Antibody Fv variants against a recombinase domain-containing protein

The target is a recombinase domain-containing protein from Enterobacteriaceae.

Target sequence: MSNLNFPSGSLAEARANAREKYYNKMRPIVESLLEFGYGETAMANVLNNKGLFTSHGKEFNVGTVKHLLKMLGYKD

Starting Fv, with heavy chain (HC) and light chain (LC) each numbered sequentially: VH: QVQLQESGPGLVKPSETLSLTCTVSGFSVSDLIIHWVRQAPGKGLEWLGVINGDGETIYNTPFTSRLTISVDTSKNQFSLKLSSVTAADTAVYYCAGLGFSEPGHWGQGTLVTVSS VL: EIVLTQSPDFQSVTPKEKVTITCRASQSVDRLLHWYQQKPDQSPKLLIKHASTLESGIPSRFSGSGSGTDFTLTINSLEAEDAATYYCQQLNQSPMTFGQGTKLEIK

Here is the predicted structure of the unmutated complex.
């Protein structure tokens, strides 16, 4: 994630805050699925069944689960 | 701060069932994932299984026919039953956070000795 | 099942020296590996999580590195209180497995 400091109230700050909020929301959910050994396909199904969306507001698939895991720092 | 405390009978006869509880304080079991691990005297750590607050479980393969792990939300406790025990089941038994859910929190352990 | 093999099984070390313990996984666990310290009659104590993140309250002389299959726990300037058995644990998949342990003694 970016460590850049933006002027308070800027559009860039608002976007960074929204992105940080999304990943902070997703982190504990993904962590519990990883701890139980869910594979990427099963994880996509669980996230979709919970009504959760990608950061772009779309349903999950294997590719976007892989991206989420990378963004959260679990996969290389 | 989550605190975990194991309790159980100490002595179990061969062929019987050992039963343990893991009492949780400072946190709701509904929000935890806990693992059961045992350690035979002078030996390493052996993973037994995992349970979440919804009662879903995964057991280590050698134990699938003998092991039951459960959760009681009204008592804020996890439980373990291991049937048909032998001397090989003598160990200190732990409940612990091993993954992402409260990692590094271990109970004090409870020794179970299987002896005639 | 992912087998974790630690090296060495046992090491007698002099205080102030650097100690290195390795953990090799039979298949990749990415960075999903914890290190524990266990002293006699105590529960294991988490030292390092996710290969390299030092747990709060653990002295900075402890560090971890590695990814994939090869991991290292390093103790810079060993202290007498570091005499213990050390375990690696993978959290990549169930069953979660532990290395066989590395016992450190002080000369």
């Amino acid at each position: 994630m970016s460590n850049l400091n933006f002027p308070s109230g800027s559009l860039a700050e608002a976007r960074a805050n929204a992105r940080e909020k999304y990943y902070n929301k997703m982190r504990p959910i993904v962590e519990s699925l990883l701890e139980f050994g869910y594979g990427e396909t099963a994880m996509a199904n669980v996230l979709n069944n919970k009504g959760l969306f990608t950061s772009h507001g779309k349903e999950f698939n294997v590719g976007t689960v892989k991206h989420l895991l990378k963004m959260l720092g679990y996969k290389d | 701060q989550v605190q975990l405390q194991e309790s159980g009978p100490g002595l179990v006869k061969p062929s019987e069932t050992l039963s343990l509880t893991c009492t949780v304080s400072g946190f709701s079991v509904s929000d935890l994932i806990i693992h059961w691990v045992r350690q035979a005297p002078g030996k390493g750590l052996e993973w037994l299984g995992v349970i979440n607050g919804d009662g879903e479980t995964i057991y280590n393969t050698p134990f699938t026919s003998r092991l039951t792990i459960s959760v009681d939300t009204s008592k804020n406790q996890f439980s373990l039953k291991l049937s048909s025990v032998t001397a090989a089941d003598t160990a200190v038994y732990y409940c612990a956070g091993l993954g992402f859910s409260e990692p590094g929190h271990w109970g004090q352990g409870t020794l179970v000795t299987v002896s005639s | 099942e992912i087998v974790l093999t630690q090296s060495p099984d046992f090491q007698s070390v002099t205080p102030k020296e650097k100690v290195t313990i390795t953990c090799r996984a039979s298949q990749s666990v990415d960075r999903l590996l914890h290190w524990y310290q266990q002293k006699p009659d105590q529960s294991p104590k988490l030292l390092i999580k996710h290969a390299s993140t030092l747990e709060s309250g653990i002295p900075s002389r402890f560090s971890g590195s590695g990814s994939g299959t090869d991991f290292t726990l390093t103790i810079n300037s060993l202290e007498a209180e570091d005499a213990a058995t050390y375990y690696c644990q993978q959290l990549n998949q169930s069953p979660m497995t532990f290395g066989q342990g590395t016992k450190l003694e002080i000369k």

All structures and binding effects here are predictions rather than measurements, and they may be mistaken.

The first candidate carries HC V50A, shortening a CDR-H2 valine that rests against target F36. It ranks about level with the starting design, which remains the parent. Alanine only grazes F36, so full contact here seems dispensable.

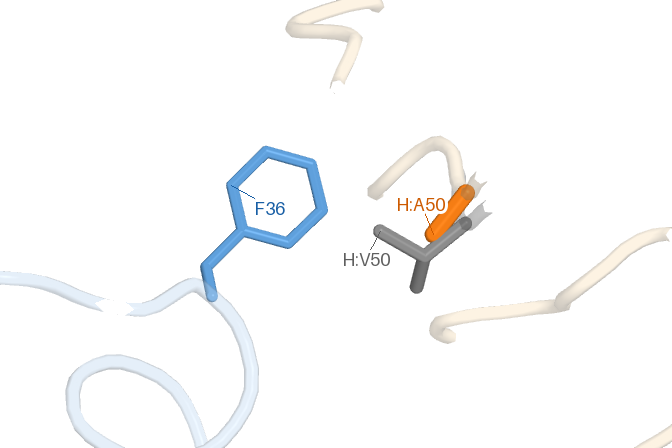
HC V50A beside target F36, with the old side chain gray, the new one orange and the target blue. In every panel, a dashed line is a polar contact in that particular model; the discussion ignores those that don't recur across predictions.

The next candidate combines HC I51R, N52F and F100E. HC I51 brushes target F36, HC N52 lies against it, and HC F100 covers target E31, L34, E35 and Y74. The candidate ranks far lower and is dropped. It has no reliable pose, though putting a carboxylate beside two target glutamates is one plausible cause.

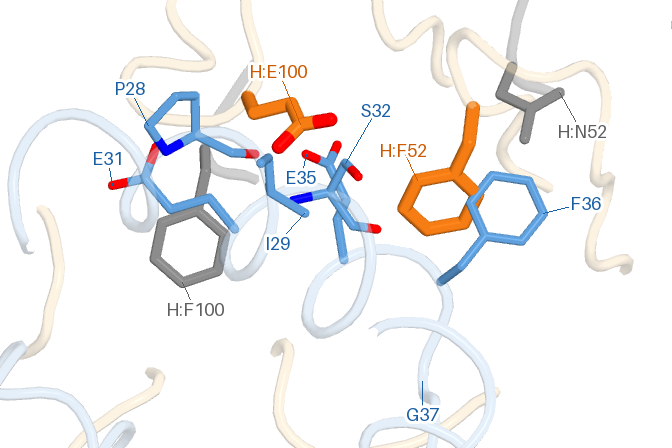
HC F100E and N52F, overlaid on the parent's pose, with target P28, I29, E31, S32, E35, F36 and G37.

HC F100M replaces the same CDR-H3 ring, alongside LC D30G and E55A. LC D30 forms a salt bridge with target K75 but sits near target D76, while LC E55 has no lasting contact. Computed binding goes up, and this becomes the parent. Methionine still packs against target E31, L34 and Y74, HC S101 gains a hydrogen bond to target E35 as HC G99 loses one, and the LC R31 backbone pairs with that of target Y74. Relief of repulsion from D76 may outweigh the lost salt bridge, but the substitutions' effects cannot be separated here.

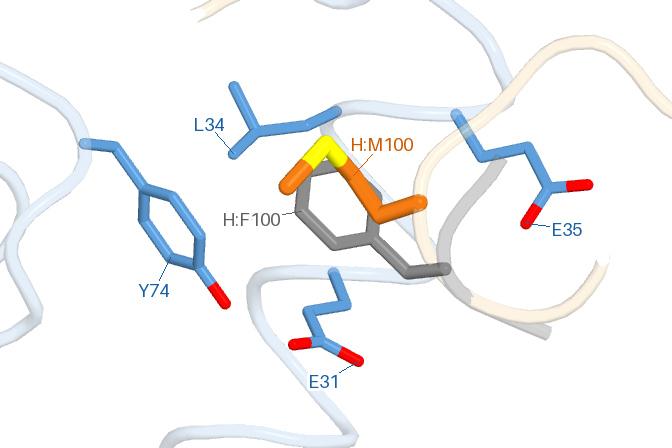
HC F100M with target E31, L34, E35 and Y74.

HC V50I comes with LC L91I and N92W. In the parent, these positions respectively touch target F36, graze target L34 and hydrogen-bond to target K75. The combination ranks far worse and is set aside. With no trustworthy pose, crowding by tryptophan and loss of the K75 bond are only possibilities.

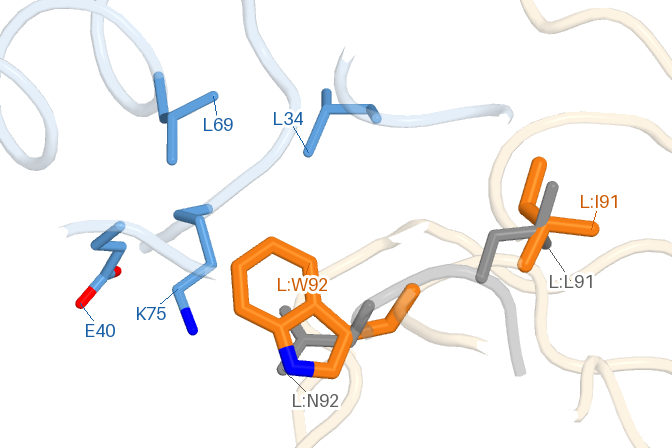
LC N92W and L91I with target L34, E40, L69 and K75.

In CDR-H1, HC I33Y replaces an isoleucine lying across target S32, E35 and F36. The substitution is predicted to be severely damaging, so the parent stays. The complex cannot be modelled with confidence, but tyrosine is probably too long for a site so close to the target helix.

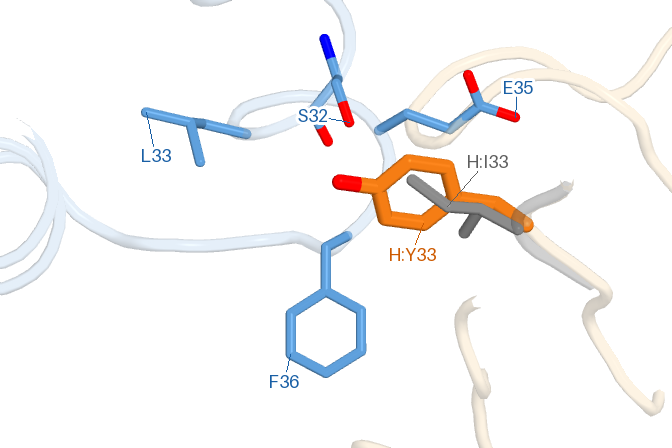
HC I33Y, overlaid on the parent's pose, with target S32, L33, E35 and F36.

HC L98F changes a CDR-H3 leucine that has no persistent contact with the target. This candidate ranks higher and takes over as parent. The backbones of HC F98 and G99 now hydrogen-bond to target E35, although a few contacts drop out, including that of HC M100 with target Y74. Since the new bonds come from the main chain, the ring may act by settling the loop around the glutamate.

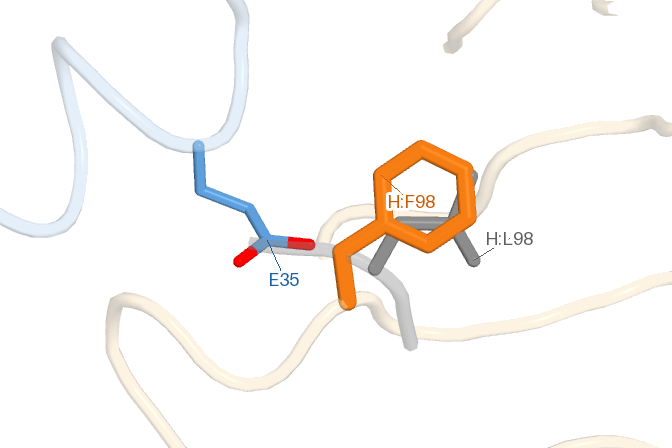
HC L98F with target E35.

Next door, HC G97D adds a side chain where glycine only skims target E35. Computed binding goes down, and glycine is kept. The aspartate lies close to E35, and HC M100 loses a backbone hydrogen bond to that residue. Repulsion between the carboxylates is the likely reason.

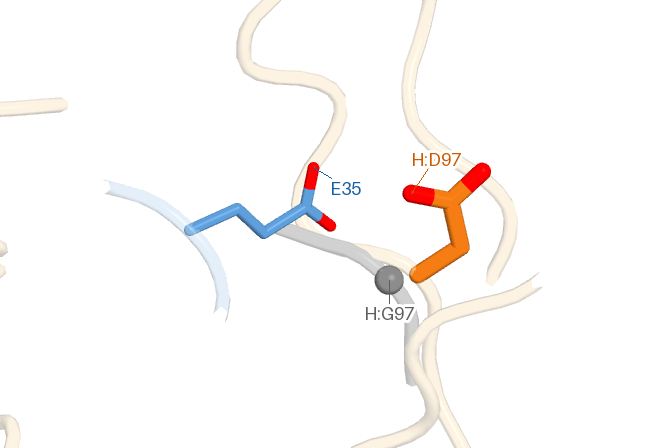
HC G97D with target E35.

LC L32F alters a CDR-L1 leucine seated against target L34 and Y74. It ranks far lower and is not retained. Phenylalanine touches the same residues, and LC R31 even gains a hydrogen bond to the target G73 backbone, so the contacts do not explain the drop.

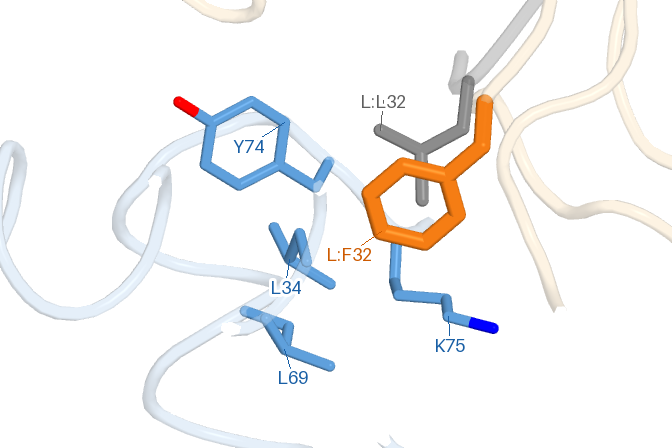
LC L32F with target L34, L69, Y74 and K75.

In CDR-L2, LC H50V replaces a histidine that leans on target Y74. The substitution is predicted to be advantageous and joins the parent. Valine keeps that contact, HC M100 regains its own with Y74, and the HC S101 backbone bonds to target E35. A compact nonpolar side chain may let both chains fit more closely around the tyrosine.

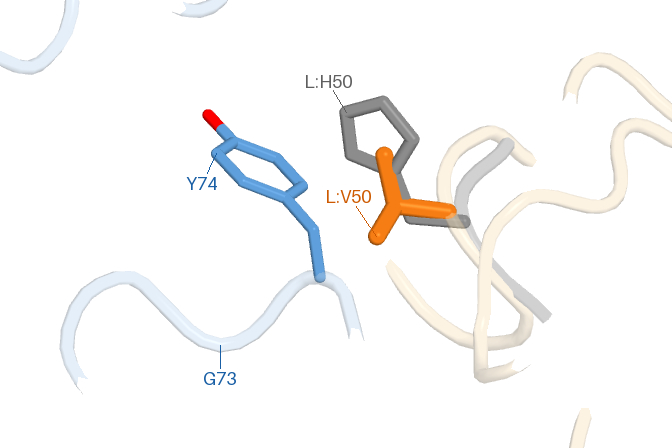
LC H50V with target G73 and Y74.

Another candidate joins HC E56L to LC R31K and M96K. HC E56 contacts target F36 and hydrogen-bonds to target Y38. LC R31 bonds to the backbones of target G73 and Y74 and forms a salt bridge with target D76, while LC M96 lightly touches target L34 through G37. The ranking hardly moves, and the parent is unchanged. The Y38, G73 and D76 interactions disappear, as do bonds from HC H35 and M100 to target E35. In exchange, LC K96 and S94 bond to the backbones of target L34 and F36, respectively, so gains may offset losses.

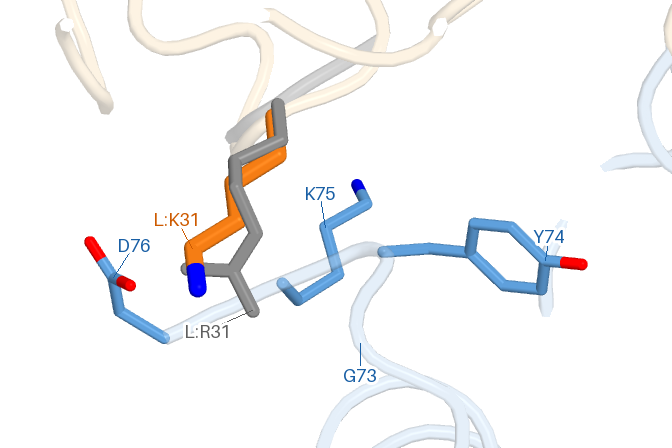
LC R31K with target G73, Y74, K75 and D76.

HC V50L and S101L are then tried with LC G30D. HC V50 sits against target F36, HC S101 holds target E35 through both backbone and hydroxyl, and LC G30 scarcely reaches target Y74 and K75. Computed binding goes down sharply, and none is carried forward. No dependable pose emerges. Losing the serine hydroxyl could matter, as could crowding at F36 or the return of an acid near target D76.

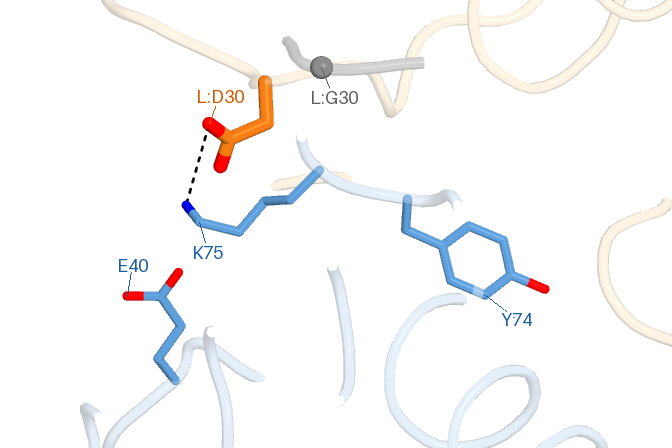
LC G30D with target E40, Y74 and K75.

HC M100R puts a positive charge where methionine spans target E31, L34, E35 and Y74. The candidate ranks far worse than the parent, which stands. Arginine makes only glancing contact with E31, and HC H35 and S101 each lose a contact with E35. Despite the nearby acids, this site appears to need hydrophobic packing.

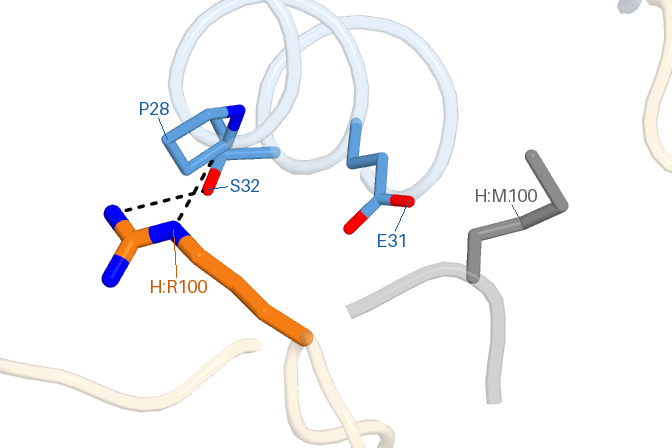
HC M100R, with the parent overlaid on the new pose, beside target P28, E31 and S32.

HC H35Y enlarges a histidine that packs against target E35 and hydrogen-bonds to its backbone. It ranks lower, so histidine stays. Tyrosine preserves both interactions, but HC F98 loses its backbone bond to E35 and HC M100 loses target Y74. The larger ring may nudge CDR-H3 out of place.

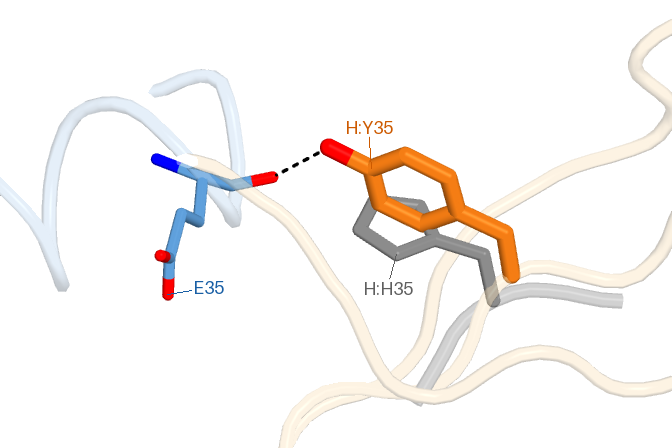
HC H35Y with target E35.

LC V29P changes a CDR-L1 valine in marginal contact with target Y74. This is predicted to be damaging and is left out. Proline makes no sustained target contact, and although LC R31 gains packing on Y74, LC S67 loses its hydrogen bond to target D76. Proline's restricted backbone may reshape the loop.

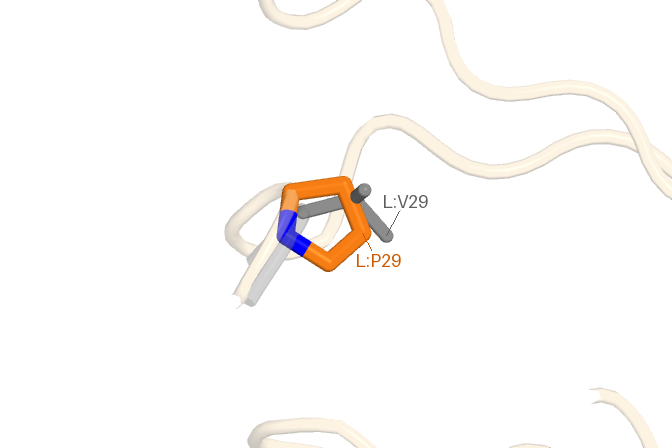
LC V29P, with no target residue near enough to be drawn.

HC M100F restores the starting ring where methionine contacts target E31, L34, E35 and Y74. It is predicted to be tolerated, with no clear gain, and the parent keeps methionine. Phenylalanine makes the same contacts, including the backbone bond to E35. This suggests that the earlier gain involving HC F100M owes more to its accompanying LC substitutions, although the background has since changed.

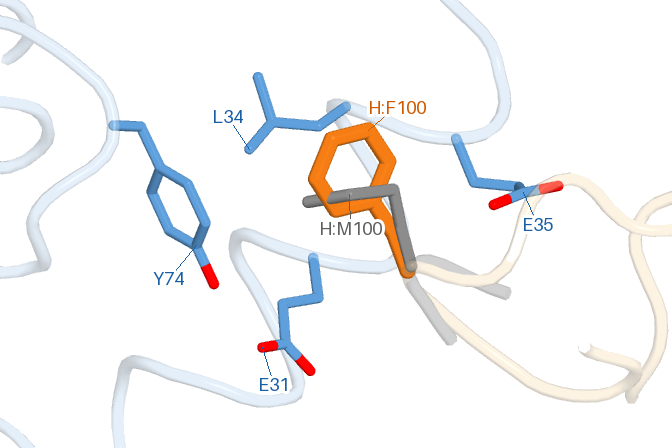
HC M100F with target E31, L34, E35 and Y74.

The best design carries HC L98F and F100M with LC D30G, H50V and E55A. It ranks far higher than the start, and its interface is predicted with confidence.

Final sequence: VH: QVQLQESGPGLVKPSETLSLTCTVSGFSVSDLIIHWVRQAPGKGLEWLGVINGDGETIYNTPFTSRLTISVDTSKNQFSLKLSSVTAADTAVYYCAGFGMSEPGHWGQGTLVTVSS VL: EIVLTQSPDFQSVTPKEKVTITCRASQSVGRLLHWYQQKPDQSPKLLIKVASTLASGIPSRFSGSGSGTDFTLTINSLEAEDAATYYCQQLNQSPMTFGQGTKLEIK

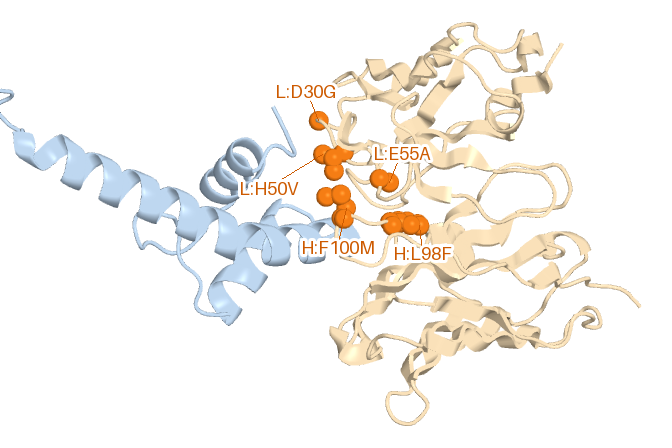
The whole final complex, with the target pale blue, the binder pale orange and side chains that differ from the start as orange spheres.

The predictions favor a binder built around target E35, which is held by the backbone of HC residues 98 to 101, the HC S101 hydroxyl and HC H35. Phenylalanine is preferred to leucine at HC 98, and HC 100 needs a hydrophobic side chain, either methionine or phenylalanine. Target F36 is surrounded by HC I33, V50, N52, E56 and I58, with alanine tolerated at HC 50. Target Y74 is best served by modest aliphatic residues, leucine at LC 32 and valine at LC 50, while LC R31, S67 and N92 supply polar contacts along target G73 to D76.

The predictions argue against charge at HC 100, an acid at HC 97 beside target E35, proline at LC 29, and bulkier aromatic side chains at HC 33, HC 35 or LC 32.